Changing a minibinder against an IS21 family transposase, one design at a time

The surface at stake is a sheet on a Bradyrhizobium IS21 family transposase. One strand offers its backbone for pairing, its neighbours present a greasy face of valines, isoleucine and alanines, and acidic and basic residues sit around the rim. The 66-residue minibinder covers it with two elements: its first strand pairs with the target's exposed strand, and its second helix lies across the greasy face. Every structure and outcome below is computed; none has been measured.

Target sequence: FASAGAGPGTRRGQRRQAEPDWAAVHRELKRKHVTLSILWEEYIAGEPGGYRYSRFCELYRAWEGRLSVTMRQSHAAGDKLFVDYAGDGVPVVVDRFTGERRTAQIFVAVLGASSFTYAQATWTQGLADWISGHVGAFEAIGGVPALLVPDNTKVAVIKACLYDPQINRSYADMAAHYGTAILPA
Starting binder: MLKFVSDDETEEHYLYTENGKVYKFSGSPDSLAAVLAKETGLSKEEILRIMEKIIETAYRYFRRRR

The predicted pose of the binder on its target:
Amino acid sequence: FASAGAGPGTRRGQRRQAEPDWAAVHRELKRKHVTLSILWEEYIAGEPGGYRYSRFCELYRAWEGRLSVTMRQSHAAGDKLFVDYAGDGVPVVVDRFTGERRTAQIFVAVLGASSFTYAQATWTQGLADWISGHVGAFEAIGGVPALLVPDNTKVAVIKACLYDPQINRSYADMAAHYGTAILPA
Amino acid sequence: MLKFVSDDETEEHYLYTENGKVYKFSGSPDSLAAVLAKETGLSKEEILRIMEKIIETAYRYFRRRR
Repeated sequence: FASAGAGPGTRRGQRRQAEPDWAAVHRELKRKHVTLSILWEEYIAGEPGGYRYSRFCELYRAWEGRLSVTMRQSHAAGDKLFVDYAGDGVPVVVDRFTGERRTAQIFVAVLGASSFTYAQATWTQGLADWISGHVGAFEAIGGVPALLVPDNTKVAVIKACLYDPQINRSYADMAAHYGTAILPA
Repeated sequence: MLKFVSDDETEEHYLYTENGKVYKFSGSPDSLAAVLAKETGLSKEEILRIMEKIIETAYRYFRRRR
């Protein structure tokens, strides 16, 4: 039956609490009718002192998340990252009693080859927020693209690079630190 | 504030809040927006508009790729 075929034989002997073989769990989940609850039941039957179900799921999801980062990092090699702000920000209410509103600025980064998209909302389009958007994108990708392609007609920081040596140096220093290059669009 | 990650090839979508919680997008857009409204203090409408702006902006670069 499906539970008998789940493959529990690789999960013992490696830790005091028998750490599950997460790669095997991942592989088994692709099979028809296999769920995390079924795999956990097989795991705990063989290791009664093992993780409870909620912890088992949490650890699997953490392991799976690390796997996804590695695959995105492979896609980033030799790729262009297009960086921009949305044309208009989004007005949001920040105080329900006064009705005070602020405009959320939407940073967007897209890998050209894969269409992988990172976005970040901040209150400004200043240099610090611009750099933070890039760092967040690199972290989400799990790697650094070969080229950064900002929209030089709409991004105020890029326009300021022409006239303010400190801003120009700060953005260039960020690119050098990460081993990438800036290519205006 | 709000961070959004989307991988169109895998159809996996993740949303991050400022406190580091991660939400995998597996339900209706309205269901996810309701959860995010509780986490961020934004209205569901505001969240959906942010998501729309992200998609609209990203789509410009999908076309350039082709």

In the starting model, binder L2, F4 and S6 pair through their backbones with target A121, A119 and T117. Binder I50 and I54 sit on target V90, I106 and A119. Each design below changes the running best, which at first is this starting binder.

Problem: Could you give a best estimate of whether K3M, in the binder's first strand, strengthens, weakens or preserves binding to the target?

Solution: It weakens binding, by this estimate, and the running best stays. K3 lies against target Y118 and Q120; M3 keeps only Y118. The neighbouring L2 also loses its backbone pairing with A121. Methionine has no charge, so the loss of lysine's positive charge may be part of the cost.

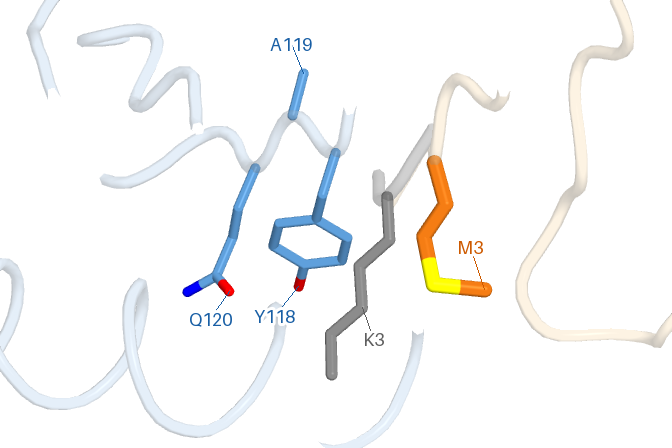
Close-up of K3M with target residues Y118, A119 and Q120; the old side chain is gray, the new one orange and the target blue. Each close-up shows one of several predicted models, with close polar atoms joined by dashes; the discussion ignores those that don't recur across predictions.

Problem: Does R66N, at the binder's last residue, make it stick better to the target?

Solution: No, predicted binding stays roughly where it was, and the running best is kept. R66 has no lasting contact with the target, and N66 only grazes K80 and F82. Binder Y14 picks up a hydrogen bond to target E64, with no visible benefit. The likely reason for the small effect is that this arginine had little to lose.

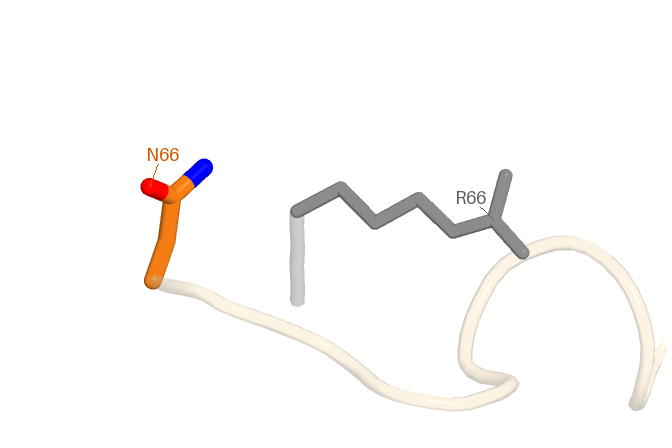
Close-up of R66N, with the old binder laid onto the new pose; no target residue is close enough to be drawn.

Problem: What is the expected binding outcome of L2D+I54V+R65Y, relative to the running best? The changes fall in the first strand, the middle of the second helix and near its end.

Solution: Likely impaired, so the running best stays. D2 loses the backbone pairing with A121, V54 keeps A119 but lets go of I106, and Y65 swaps A113 for F82. The whole pose shifts as well. Valine is shorter than isoleucine, which may explain the lost I106 contact, but the three changes can't be ranked against each other.

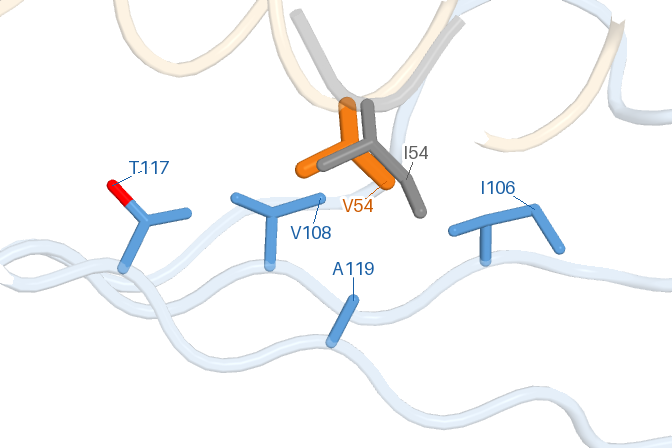
Close-up of I54V with target residues I106, V108, T117 and A119.

Problem: Summarise the predicted binding consequence of F4L+D7E+I50L, which touches the first strand, the loop after it and the second helix.

Solution: Strongly reduced binding; the running best is unchanged. In the starting model F4 pairs with A119, D7 rests on F116, and I50 covers V90 and I106. The new model settles on no trustworthy arrangement, so its contacts can't be read, and this design alone can't say which change does the damage.

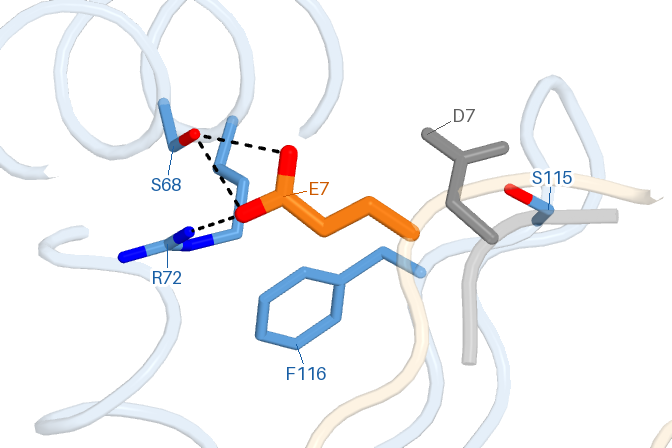
Close-up of D7E with target residues S68, R72, S115 and F116.

Problem: Would K24R+R60N+F62L be expected to strengthen, weaken or preserve binding? K24 is in the third strand; the other two are in the second helix.

Solution: It weakens binding severely, by this estimate, and is not carried forward. K24 has no lasting target contact, R60 forms salt bridges with D84 and D151, and F62 lies on V110 and S115. The new pose is too uncertain to interpret. Asparagine is neutral and can't replace those salt bridges, a plausible part of the loss, though the changes came together.

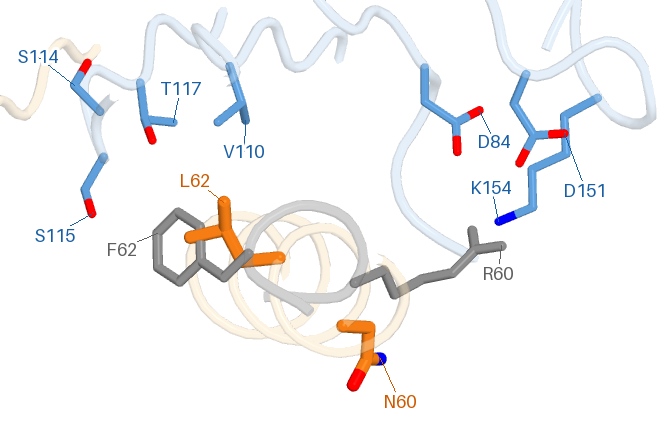
Close-up of F62L and R60N with target residues D84, V110, S114, S115, T117, D151 and K154.

Problem: Does I50P, in the second helix, make the binder stick better?

Solution: No, it is predicted to make binding far worse, and the running best stays. I50 sits on V90 and I106, at the heart of the greasy face. With proline there, the model finds no dependable pose. Proline disrupts helices, so the likely problem is the helix itself as much as the lost side chain.

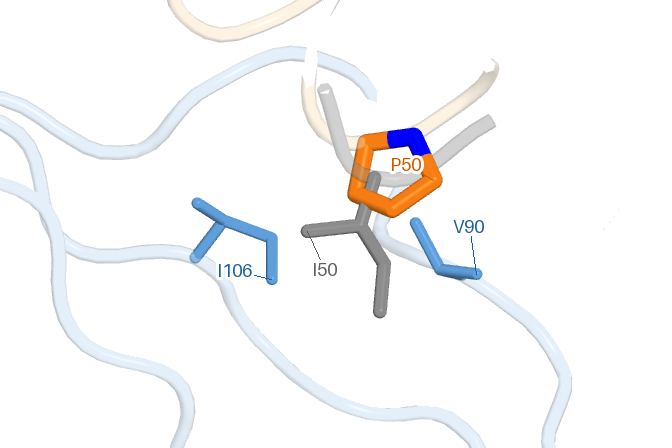
Close-up of I50P with target residues V90 and I106.

Problem: Report the expected outcome of E12L+E46D+Y61A relative to the running best. E12 is in a loop, E46 and Y61 in the second helix.

Solution: Likely improved, and this becomes the running best. L12 has no steady contact, where E12 only brushed S68. D46 keeps E46's place on V92 and its hydrogen bond to the backbone of V93. Y61 gives up a hydrogen bond to D84 and its packing on F82, D84 and V110; A61 merely grazes the area. The pose shifts, with I50 reaching V92 but leaving I106, and K53 gaining A86. Small alanine may let the helix settle differently, but no single change can be credited.

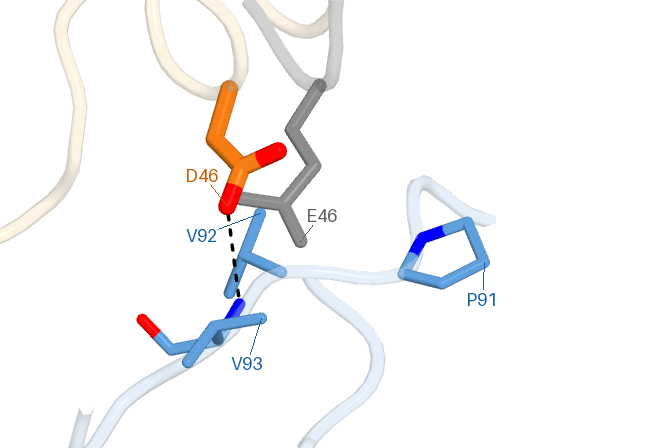
Close-up of E46D with target residues P91, V92 and V93.

Problem: Starting now from the binder with E12L+E46D+Y61A, what is the predicted binding consequence of F25Y, in the third strand?

Solution: Enhanced binding, so F25Y joins the running best. Neither F25 nor Y25 has a steady contact with the target, and the interface contacts don't explain the gain. Tyrosine adds a polar hydroxyl to the same ring, so any benefit may lie within the binder.

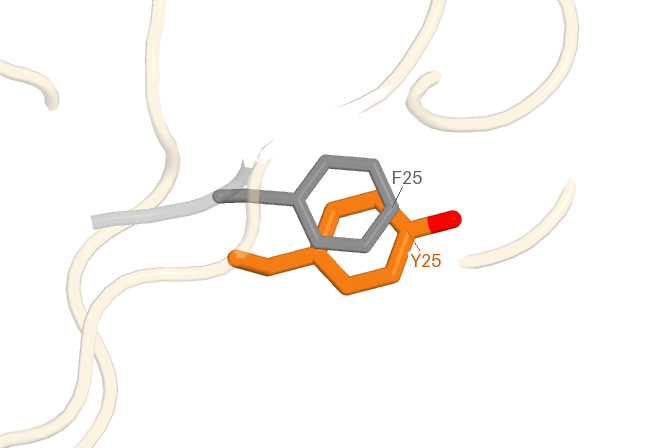
Close-up of F25Y, with the old binder laid onto the new pose; no target residue is close enough to be drawn.

Problem: Would Y23I, in that same third strand, be expected to strengthen, weaken or preserve binding?

Solution: It weakens binding, by this estimate, and the running best, now including F25Y, stays. Residue 23 has no steady target contact before or after. The one recorded difference is that binder R60 comes close to target K154. Two positive charges repel, which may contribute, though it seems a thin explanation.

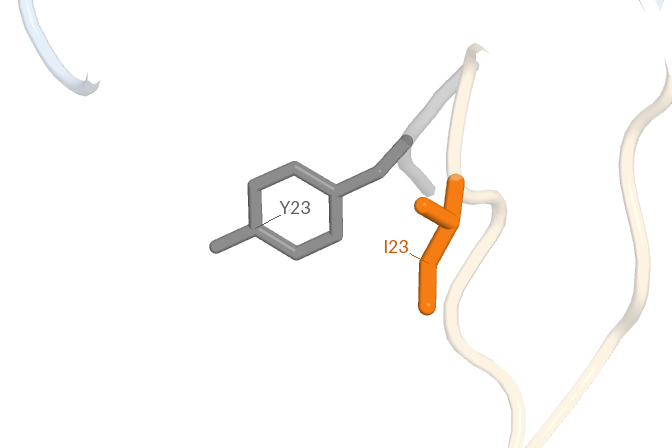
Close-up of Y23I, with the old binder laid onto the new pose; no target residue is close enough to be drawn.

Problem: Does A37G+R65H+R66N, spanning the first helix and the end of the chain, make the binder stick better?

Solution: No, predicted binding stays about level, and the running best is kept. Positions 37 and 66 have no steady contact either way. R65 packs on F82 and G112 and hydrogen-bonds to the backbone of G112 and S114; H65 keeps only F82. Those hydrogen bonds therefore appear dispensable, at least in this combination.

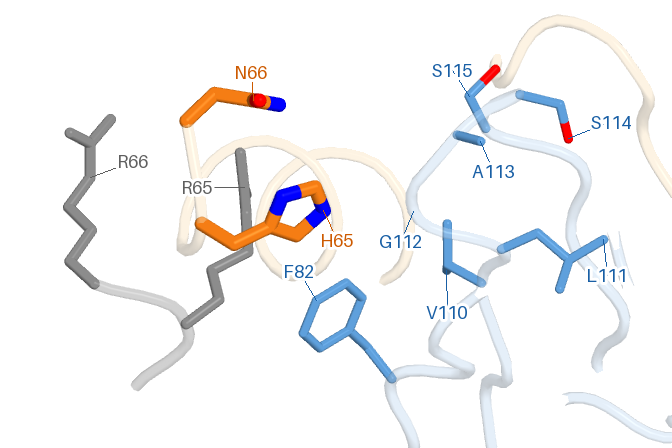
Close-up of R65H and R66N with target residues F82, V110, L111, G112, A113, S114 and S115.

Problem: Report the expected outcome of I54L, in the middle of the second helix, relative to the running best.

Solution: Likely much impaired, so the running best stays. L54 still covers I106 and A119 and even adds Q120, while D8 and E9 gain backbone hydrogen bonds to S115. K53 loses A86, but the contacts as a whole don't explain so large a drop. Leucine branches at a different point from isoleucine, and its shape may suit this spot less well.

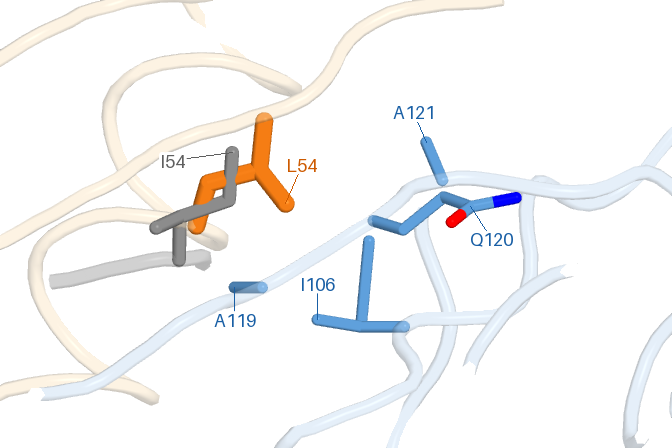
Close-up of I54L, with the old binder laid onto the new pose and target residues I106, A119, Q120 and A121.

Problem: Summarise the predicted binding consequence of F4L alone, in the first strand.

Solution: Strongly reduced binding; the running best is unchanged. The backbone pairing with A119 survives, so the loss must come from something else. Leucine lacks phenylalanine's aromatic ring, and that ring may matter to the binder's own packing, although the target contacts can't show it.

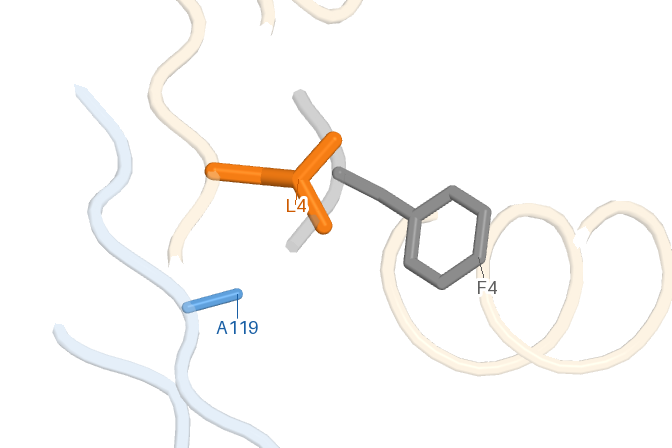
Close-up of F4L with target residue A119.

Problem: Would L42P+R49K+F62L be expected to strengthen, weaken or preserve binding? L42 is in the loop before the second helix, the other two within it.

Solution: It weakens binding, by this estimate, and is not adopted. P42 keeps V92 but loses V94. R49 hydrogen-bonds to the backbone of P91, whereas K49 only skims V90. L62 gains packing on V110 and S115, where F62 just touched S115. Lysine keeps the charge but not arginine's broader hydrogen-bonding group, a possible factor among three changes.

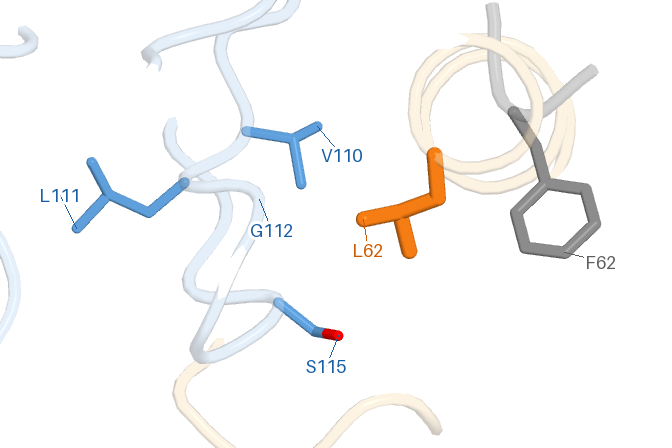
Close-up of F62L with target residues V110, L111, G112 and S115.

Problem: Does I50Y, in the second helix, make the binder stick better?

Solution: No, it is predicted to make binding far worse, and the running best stays. I50 now covers V90, V92 and A104. With tyrosine, the model offers no reliable pose to read. Tyrosine is much bulkier than isoleucine and probably doesn't fit in the same space.

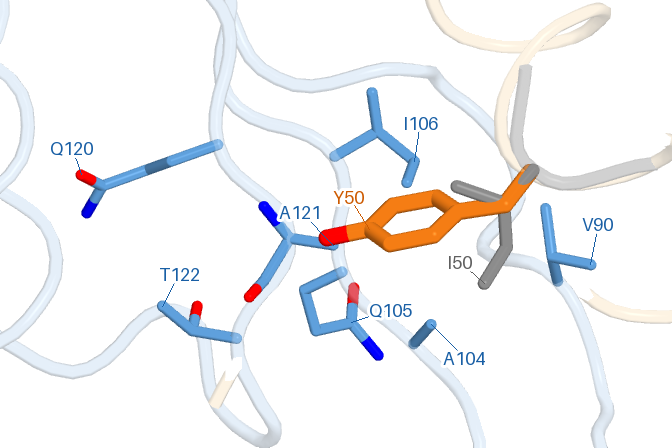
Close-up of I50Y, with the variant laid onto the earlier design's pose and target residues V90, A104, Q105, I106, Q120, A121 and T122.

Problem: Report the expected outcome of F62L on its own, relative to the running best.

Solution: Likely impaired, so the running best is kept. L62 again gains V110 and S115, and E9 gains a hydrogen bond to S115, yet the prediction falls. A58 loses T117, and R60 comes near K154, where like charges may cost something. More contact at position 62 is evidently not enough.

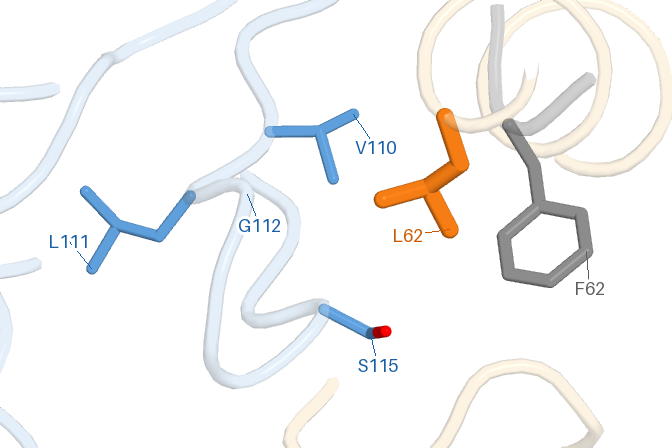
Close-up of F62L, tested alone, with target residues V110, L111, G112 and S115.

Problem: What is the predicted binding consequence of K21L, in the third strand?

Solution: Strongly reduced binding; the running best is unchanged. Neither side chain holds a steady target contact. D8 gains packing on S115, and R65 loses its hydrogen bond to the backbone of G112, but A37G+R65H+R66N lost that bond too without a predicted penalty. The contacts leave this drop unexplained; replacing a charged side chain with a greasy one may harm the binder itself.

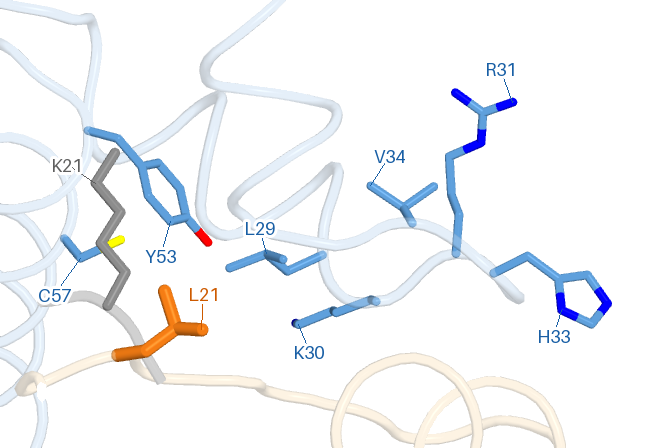
Close-up of K21L with target residues L29, K30, R31, H33, V34, Y53 and C57.

Problem: Would K3M+Y16Q+T57S, in the first strand, second strand and second helix, be expected to strengthen, weaken or preserve binding?

Solution: It weakens binding severely, by this estimate, and the running best stands. M3 this time reaches both Y118 and Q120, and position 16 has no steady contact either way. S57 keeps A86 but loses V108, and K53 loses I106. Serine lacks threonine's methyl group, which may account for the V108 loss, but the overall drop belongs to the set.

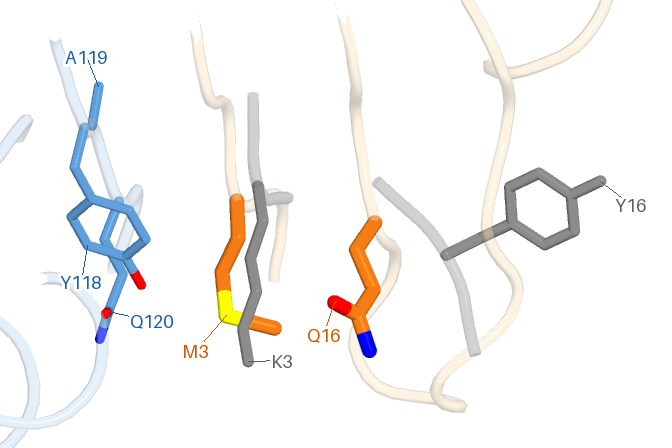
Close-up of K3M and Y16Q, with the old binder laid onto the new pose and target residues Y118, A119 and Q120.

The overall best is the starting binder with E12L+E46D+Y61A+F25Y, predicted to bind far better than the start.

Final binder: MLKFVSDDETELHYLYTENGKVYKYSGSPDSLAAVLAKETGLSKEDILRIMEKIIETAYRAFRRRR

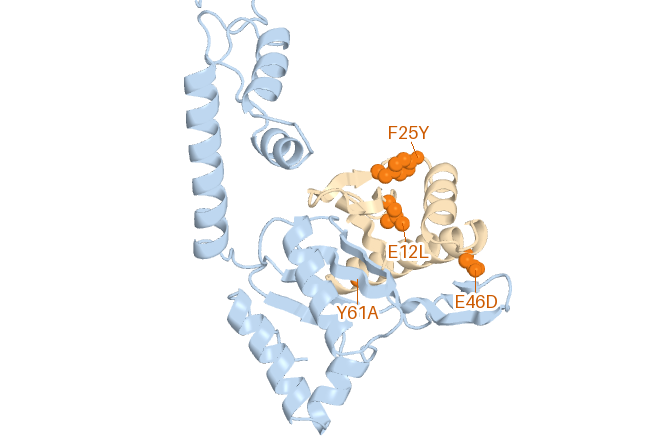
The whole final complex, target pale blue and binder pale orange, with the side chains that differ from the start as orange spheres.

What does this target want from a binder? The predictions favor a first strand that pairs with T117, A119 and A121, with phenylalanine kept at 4 and lysine at 3. On the second helix they favor isoleucine at 50 and 54, facing the valines, I106 and A119. Proline and tyrosine at 50 and leucine at 54 each fail alone; leucine at 50 and valine at 54 appear only in losing combinations. Phenylalanine is preferred at 62, even though leucine touches more of the target.

A short acid at 46, reaching the backbone of V93, and a small residue at 61 belong to the winning combination, but their separate value is untested. Threonine at 57 and arginine at 49 and 60 look worth keeping, with the same caution. The chain's end is more forgiving: R66N is neutral alone, and R65H is tolerated alongside other changes.

Finally, look beyond the interface. Positions 21, 23 and 25 don't steadily touch the target, yet the predictions favor lysine, tyrosine and tyrosine there. Avoid treating such residues as free to change, and avoid judging a design by its contacts alone.